A phenylalanine on a helix near the N-terminus, with several arginines a turn or two farther along, is the landmark of this site on tRNA pseudouridine synthase B from Candidatus Saccharibacteria. The binder is a 64-residue miniprotein. All structures and binding effects described here are inferred by computation, and none is an experimental observation.

Target sequence: MDEVILIDKPQGMTSFGVVARLRRVLSNQAGKKVKVGHTGTLDPFATGLMIIVTGKKCREAETFTKLDKWYEAEIILGKNSSTGDPEGEITDVSDYEPSLDEIQRVISQFVGKIEQTPPIFSAIKINGERAYKLAREGKQVEIPKRVIEIYSLELLAYEYPKLKIRTHVSSGTYIRTLAVDIGEKLGTGAYCENLRRTKIADYSIDQAKTLADFGITS

Starting binder: DEEEEREVIAALRRFLRRGQGEEVLRAFYRADPERFMRYVDRIELSPMLREDVRAFVEDIEEDR

Predicted starting complex, target first:
């Protein structure tokens, strides 16, 4: 069983959780262990497209991981989150309500090549030591910036404090970081409230199956 | 001890969020399953994430 499977990840489940459930079903059907992997994670709060590889296709996982992505995100202005998403500590920052023109001007500034700092709790090593361990110990950690590319960023809706965007980005782009950076540019603060991956290269969420399609309930 | 518990919990949260650090968690679980579970039981996880932890532990325990 050597397949590429498109899954619409439900909210609240980890990427590991998707893989584990599929592995059990597919292995039961085959009567033997089936190798199953993912090709790029989605955080539990996020939903949308995951590309799952099975059997010999697992050798191609890195090829899928490096592909470009499309996301739709709902950003909350006026507040910050310690993690940039709903799981962090939310604090009020500003009551300033930017105009539609200001929103458009600011988001357009992110199109192109930009630098992002990966989230502090990533597994990235700095001088042989994992960043999350240093941060947990209260030590100052400088996480290297990485160049990513935002190919497009489209305003879908704006009704303060909610800002909804669609964006096409290079592999390794952190939408949580983008949301925070937009809030900084606007002077309001911001965090990513909802996130959905809708495409990976030419693979679309419209082609995706749910876990229920595999007999996985709950 | 409290420092070990904080390290295990931080590693678990990163694994659940990012899929990273699996080998460290497997090593700790194998060394002391009961202590690992006591630390895990003290944190608040959604039912879905708690099921993911159960699946992870079962994967370690199963001889396949």
């Amino acid at each position: 069983m050597d397949e590429v499977i498109l899954i619409d990840k439900p909210q609240g489940m980890t990427s590991f959780g998707v893989v584990a459930r599929l592995r059990r079903v597919l292995s039961n059907q085959a009567g033997k262990k089936v190798k199953v992997g993912h090709t790029g994670t989605l955080d539990p709060f996020a939903t949308g497209l995951m590309i799952i590889v099975t059997g010999k296709k697992c050798r191609e996982a890195e090829t899928f991981t490096k592909l470009d992505k499309w996301y739709e995100a709902e950003i909350i202005l006026g507040k910050n989150s310690s993690t940039g998403d709903p799981e962090g500590e939310i604090t009020d920052v500003s009551d300033y309500e930017p105009s539609l023109d200001e929103i458009q001007r600011v988001i357009s500034q992110f199109v192109g090549k930009i630098e992002q700092t990966p989230p502090i709790f990533s597994a990235i090593k700095i001088n042989g030591e994992r960043a999350y361990k240093l941060a947990r110990e209260g030590k100052q950690v400088e996480i290297p910036k990485r160049v990513i590319e935002i190919y497009s960023l489209e305003l879908l809706a704006y009704e303060y404090p909610k800002l909804k965007i669609r964006t096409h980005v290079s592999s390794g782009t952190y939408i949580r970081t983008l949301a925070v950076d937009i809030g900084e540019k606007l002077g309001t603060g911001a965090y990513c409230e909802n996130l959905r991956r809708t495409k990976i290269a030419d693979y679309s969420i419209d082609q995706a199956k749910t876990l229920a399609d595999f007999g996985i309930t709950s | 001890d409290e420092e070990e518990e904080r390290e295990v919990i931080a590693a678990l949260r990163r694994f659940l969020r990012r899929g990273q650090g699996e080998e460290v968690l497997r090593a700790f679980y194998r060394a002391d399953p009961e202590r690992f579970m006591r630390y895990v039981d003290r944190i608040e996880l959604s039912p879905m994430l708690r099921e993911d932890v159960r699946a992870f532990v079962e994967d370690i325990e199963e001889d396949r």

The starting binder has no reliably modelled position on the target. Each variant is compared with the parent sequence, meaning the best design up to that point.

## Variant 1: p.Arg64Gln

This change removes a positive charge from the binder's last residue, which has no dependable contacts. It is predicted to leave the stability of the complex essentially unchanged. The binder still finds no settled position, and Arg64 stays.

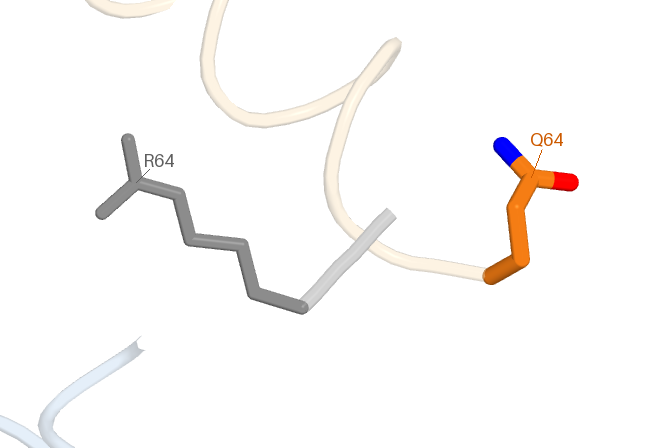
The p.Arg64Gln change, with the old binder overlaid on the new pose, the old side chain gray and the new one orange; no target residue, otherwise blue, is near enough to draw. Each close-up shows one of several predicted models, with close polar atoms joined by dashes; the discussion ignores those that don't recur across predictions.

## Variant 2: p.Met48Ser

Met48, in the binder's fourth helix, likewise has no assignable partners. Serine here is predicted to destabilize the complex. With neither design reliably placed, contacts cannot explain why, though serine offers less nonpolar surface and favors helices less. Methionine stays.

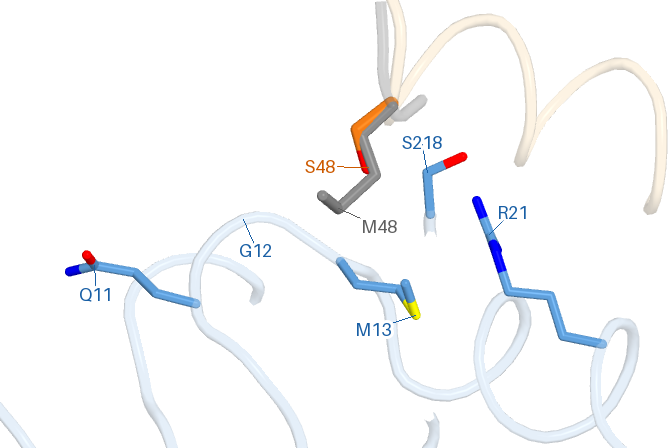
The p.Met48Ser change beside target Gly12, Met13, Arg21 and Ser218.

## Variant 3: p.Ala55Leu

Ala55 is a small residue in the same helix, also without established contacts. Replacing it with leucine is predicted to stabilize the complex greatly.

The binder now takes up a defined position. Leu55 rests against target Ala20, Arg21 and Arg24, with a backbone hydrogen bond to Arg24. Arginine has a nonpolar stem beneath its charged tip, and these stems, together with the alanine, probably make a seat for leucine. This becomes the parent sequence.

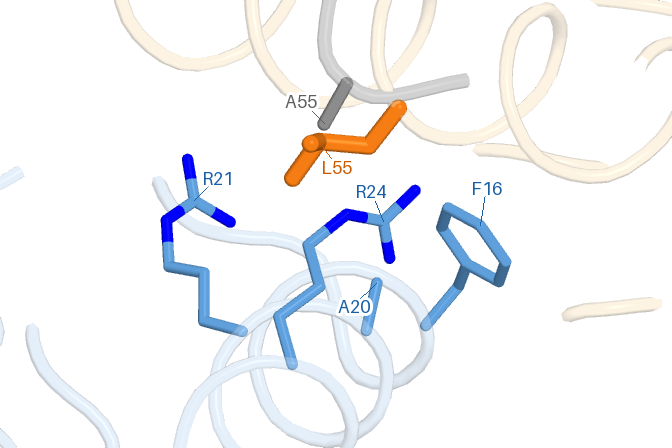
The p.Ala55Leu change with target Phe16, Ala20, Arg21 and Arg24.

## Variant 4: p.Arg17Lys

Arg17, in the binder's first helix, forms salt bridges with target Asp85 and Glu87, leans on Phe121 and lies near the like-charged Arg176. Although lysine preserves the charge, it is predicted to destabilize the complex severely.

Lys17 retains only the Glu87 bridge. Binder Arg18 also leaves target Pro119, Leu55 loses its hold on target Arg24, and binder Arg54 approaches that same arginine. The penalty may reflect this wider disturbance as much as the local loss. The change is dropped.

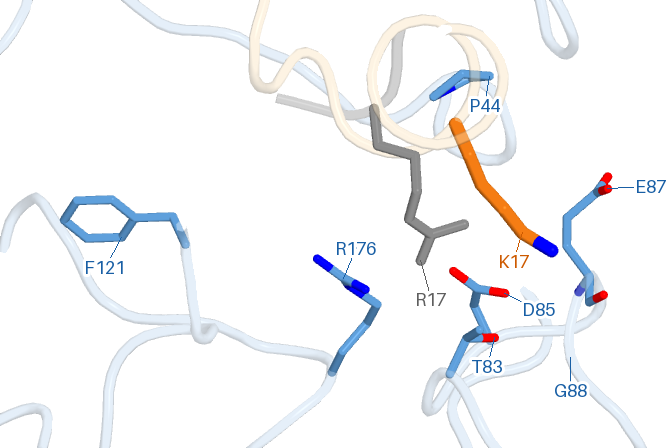
The p.Arg17Lys change with target Asp85, Glu87, Phe121 and Arg176.

## Variant 5: p.Val24Ile, p.Glu51Arg and p.Glu58Asp

Binder Val24 grazes target Ile126, Glu51 grazes target Arg21, and Glu58 forms a salt bridge with target Arg24. Together the changes are predicted to have a neutral effect on the complex.

Ile24 settles against target Ile124 and Ile126, but Arg51 puts positive charge near Arg21, and the shorter Asp58 loses the bridge. Gains and losses may cancel, or each may be small. None is carried forward.

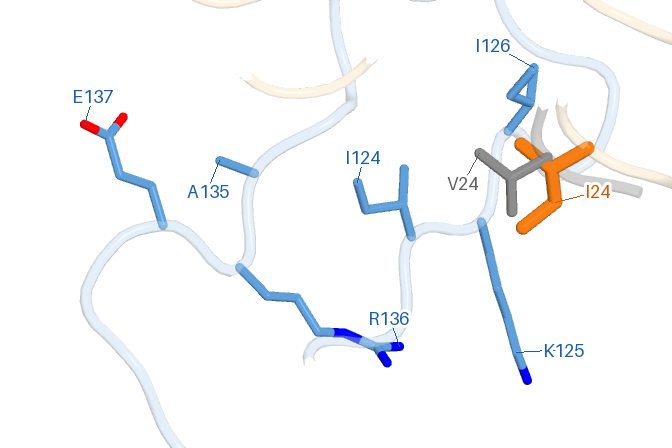
The p.Val24Ile change with target Ile124, Ile126 and Ala135.

## Variant 6: p.Leu55Lys

Binder Leu55 occupies the patch formed by target Ala20, Arg21 and Arg24. With lysine in its place, a large destabilization of the complex is predicted.

The binder shifts, and Lys55 reaches Ala20 and Arg21 but not Arg24, whose salt bridge passes from binder Asp59 to Glu62. A positive tip is probably a poor fit among arginines, even on a long nonpolar stem. Leucine stays.

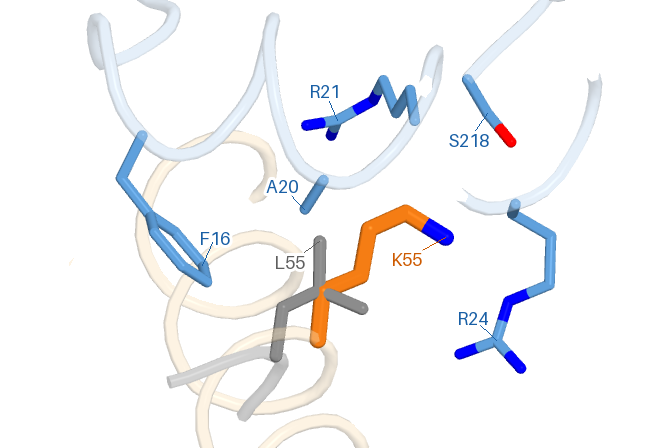
The p.Leu55Lys change with target Ala20, Arg21 and Arg24.

## Variant 7: p.Arg17Lys, p.Leu49Met and p.Phe56Tyr

In the parent sequence, Arg17 bridges to target Asp85 and Glu87, Leu49 brushes target Gly12, Thr14 and Pro44, and Phe56 lies against target Phe16. The combination is predicted neither to stabilize nor to destabilize the complex appreciably.

In a shifted pose, Lys17 makes only glancing contacts, Met49 nestles against Thr14 and Pro44, and Tyr56 stays on Phe16. Binder Arg18 takes over the Asp85 bridge, while binder Phe15 moves from target Phe16 to Phe121. Lysine at 17 thus seems tolerable when the interface rearranges, though neither companion change can be singled out as the cause. The parent sequence stands.

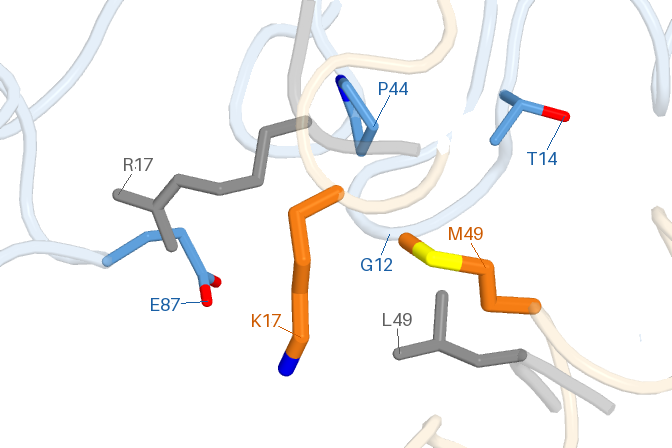
The p.Arg17Lys and p.Leu49Met changes with target Gly12, Thr14, Pro44 and Glu87, the old binder overlaid on the new pose.

## Variant 8: p.Phe15Met

Binder Phe15, in the first helix, sits against target Phe16. Exchanging its ring for flexible methionine is predicted to stabilize the complex.

Met15 contacts target Phe121 instead, and the binder repositions. Binder Glu22 now meets Phe16 and hydrogen-bonds to target His38, while binder Asp52 closes on target Gly17. Binder Leu16 loses its packing with target Thr14, and Arg17 gives up both salt bridges, so those are evidently dispensable here. The benefit probably comes from the overall reseating. Met15 is carried forward.

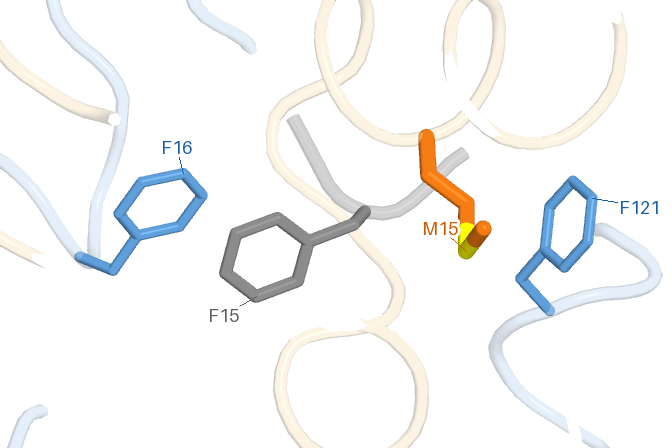
The p.Phe15Met change with target Phe16 and Phe121.

## Variant 9: p.Asp59Glu

Asp59, in the binder's fourth helix, pairs with both Arg23 and Arg24 of the target. Lengthening it by a methylene is predicted to destabilize the complex.

Glu59 keeps Arg23 and reaches Ala20 but loses the Arg24 bridge, and binder Leu55 lets go of that arginine too. A new contact between binder Ala27 and target Ile126 does not appear to compensate. Aspartate, whose length seems to suit both arginines, stays.

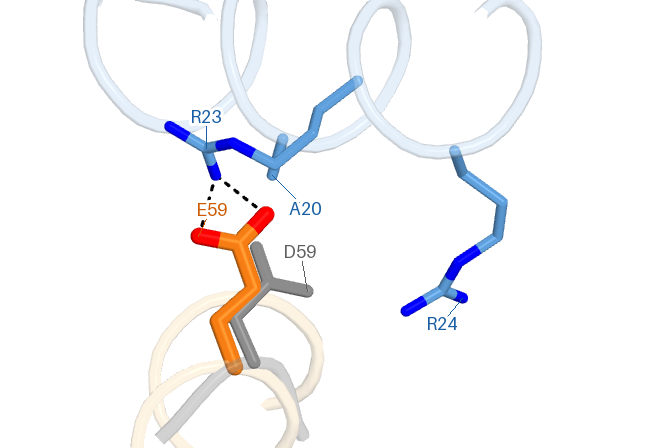
The p.Asp59Glu change with target Ala20, Arg23 and Arg24.

## Variant 10: p.Glu22Asp

Glu22, in the binder's second helix, lies against target Phe16 and His38 and hydrogen-bonds to the histidine. The shorter acid is predicted to make the complex less stable.

Asp22 keeps the hydrogen bond and the Phe16 contact but no longer lies along His38. Glutamate's extra methylene probably supplies useful packing, and it is retained.

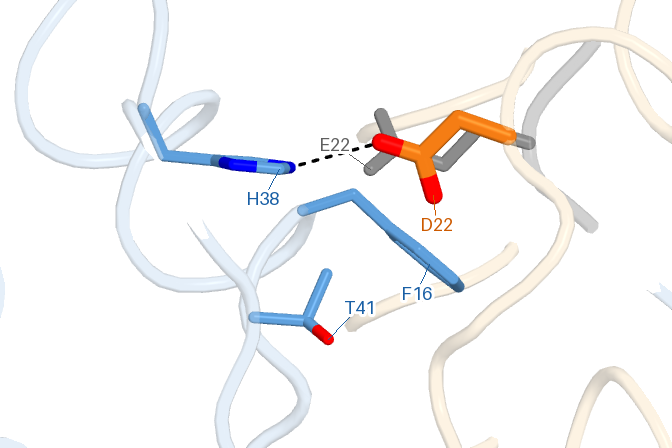
The p.Glu22Asp change with target Phe16, His38 and Thr41.

## Variant 11: p.Glu23His

The neighboring binder residue, Glu23, has no persistent target partner. With histidine there, the predicted stability of the complex is about the same. His23 finds no partner either, and binder Arg14 loses contact with target Phe121 at no apparent cost. The change is not adopted.

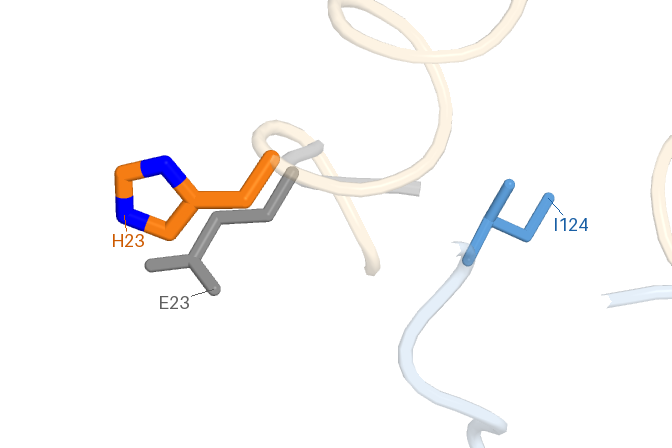
The p.Glu23His change with target Ile124.

## Variant 12: p.Asp52Ser

Binder Asp52 hydrogen-bonds to both the backbone and side chain of target Thr14, fits against Thr14, Phe16 and Gly17, and forms a salt bridge with Arg21. Serine is predicted to destabilize the complex sharply.

Ser52 manages only a hydrogen bond to Arg21, although binder Arg18 gains contact with target Thr83. A short, neutral hydroxyl probably cannot replace a carboxylate that ties the start of the target helix to a nearby arginine. Aspartate stays.

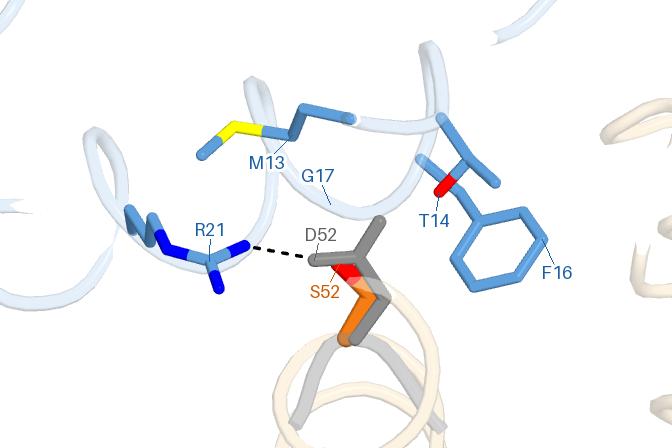
The p.Asp52Ser change with target Thr14, Phe16, Gly17 and Arg21.

## Variant 13: p.Glu23Val

Here the binder's unpartnered Glu23 becomes a nonpolar, branched residue. No real change in the stability of the complex is predicted. Val23 makes no lasting contact, which suggests, as histidine does, that this position lies outside the working interface. Glutamate remains.

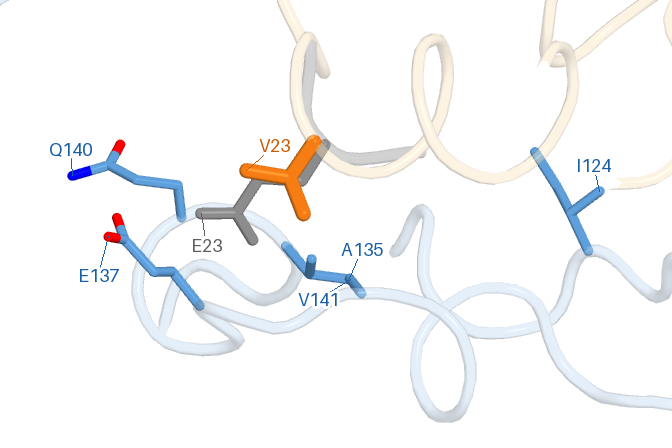
The p.Glu23Val change with target Ile124, Ala135 and Glu137.

## Variant 14: p.Val24Ile

In the current parent sequence, binder Val24 just skims target Ile124 and Ala131. Isoleucine alone is predicted to leave the complex about as stable as before. It fits more closely against target Ile124 and Ala135, but this contact apparently adds little, and the change is set aside.

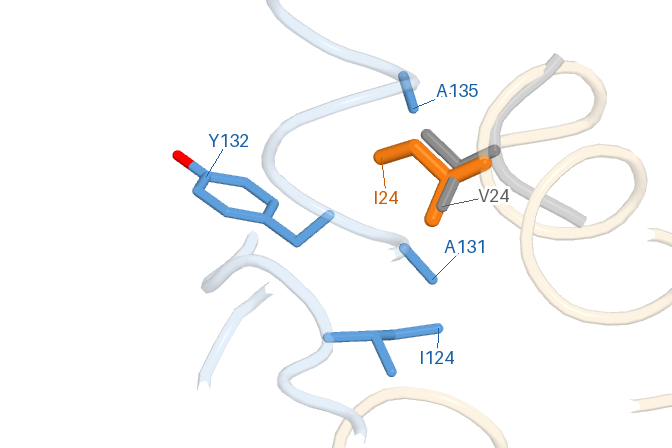
The p.Val24Ile change with target Ile124, Ala131 and Ala135.

## Variant 15: p.Val24Ile, p.Leu49Ile and p.Glu62Ala

Binder Val24 skims target Ile124 and Ala131, Leu49 rests on target Pro44, and Glu62 lightly contacts target Lys33. This set is predicted to stabilize the complex.

Ile49 spans target Thr14 and Pro44, while Ile24 only brushes Phe121 and Ala135, and Ala62 remains marginally near Lys33. Closer packing at 49 and alanine's preference for helices are plausible contributors. Ile24 is neutral alone, but the other changes are not tested separately, so the credit belongs to the set. All three enter the parent sequence.

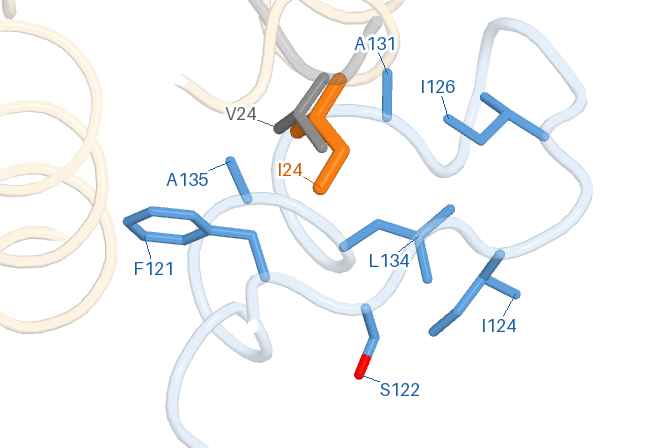
The p.Val24Ile change with target Phe121, Ile124, Ala131 and Ala135.

## Variant 16: p.Leu16Ala, p.Leu25Glu and p.Leu55Ile

Binder Leu16 grazes target Thr14 and Phe16, Leu25 grazes Phe16, and Leu55 sits on target Ala20, Arg21 and Arg24. Changing these leucines together is predicted to destabilize the complex drastically.

The binder no longer has a credible position on the target. Isoleucine may fit the arginine patch poorly, or shrinking one leucine and charging another may disturb the binder's own core. The causes cannot be separated, and all three leucines stay.

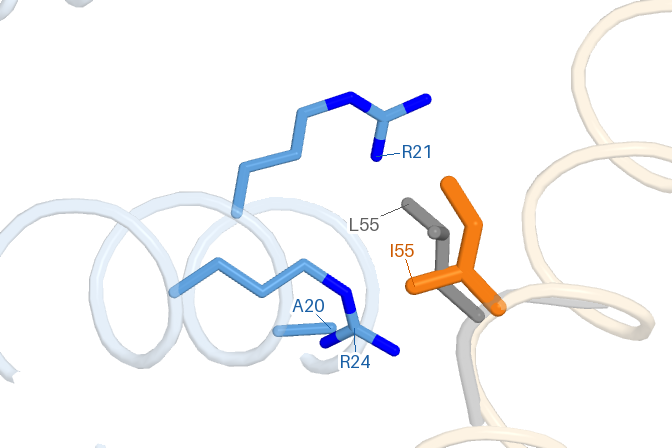
The p.Leu55Ile change with target Ala20, Arg21 and Arg24, the variant overlaid on the earlier design's pose.

## Variant 17: p.Ala11Arg

Ala11, in the binder's first helix, makes faint contact with target Phe121 and Ala135. Arginine is predicted to have little effect on the stability of the complex. It hydrogen-bonds to the backbone of target Ala123, but ordering a long side chain may offset that gain. Alanine stays.

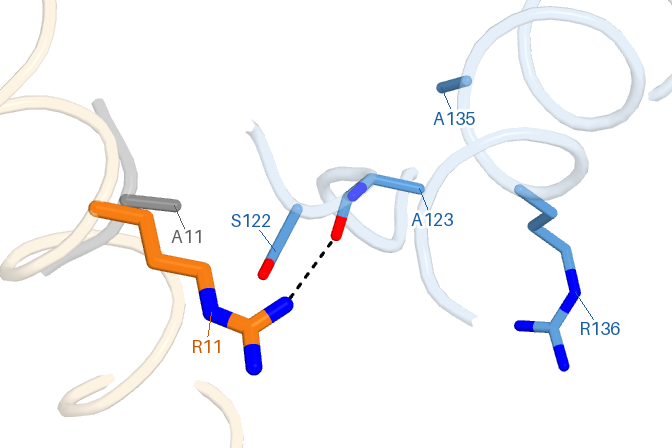
The p.Ala11Arg change with target Ser122, Ala123, Ala135 and Arg136.

## What the predictions favor

The best design is variant 15, carrying p.Phe15Met, p.Val24Ile, p.Leu49Ile, p.Ala55Leu and p.Glu62Ala. Its interface is modelled with confidence, and its complex is predicted to be far more stable than that of the starting binder.

Final binder: DEEEEREVIAALRRMLRRGQGEEILRAFYRADPERFMRYVDRIELSPMIREDVRLFVEDIEADR

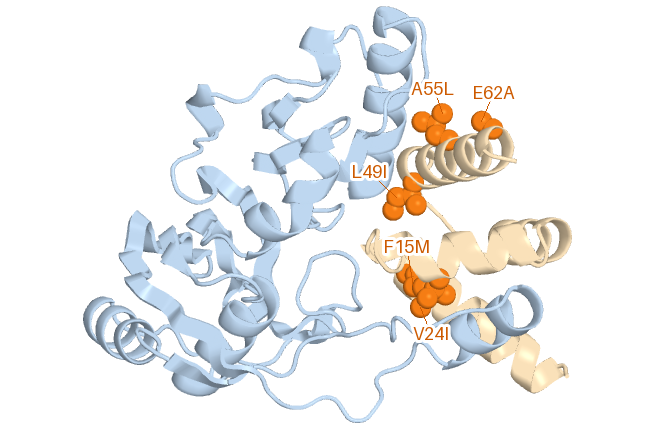
The whole final complex, with the target pale blue, the binder pale orange and the side chains that differ from the start as orange spheres.

The predictions favor a binder whose fourth helix combines nonpolar and acidic side chains along the target's arginine-rich helix. The best-supported choices are leucine at 55 against target Ala20, Arg21 and Arg24, aspartate at 52 linking Thr14 and Arg21, and aspartate at 59 spanning Arg23 and Arg24. Binder Glu58 and Asp63 add salt bridges to target Arg24 and Lys33, though neither is tested alone.

Around this center, the models favor methionine at binder position 48, beside target Gly12 and Met13, and a nonpolar residue at 49 over Thr14 and Pro44. Target Phe16 is covered by binder Phe56 and Glu22, the latter long enough to lie along His38 as well. Binder Met15 meets target Phe121, while positions 11, 23 and 24 tolerate the substitutions tried.

The changes to avoid, by these predictions, are alanine or lysine at 55, serine at 48 or 52, and replacing leucines 16, 25 and 55 together as in variant 16. Swaps that preserve charge also need care, since the modelled interface prefers the longer acid at 22 and the shorter one at 59.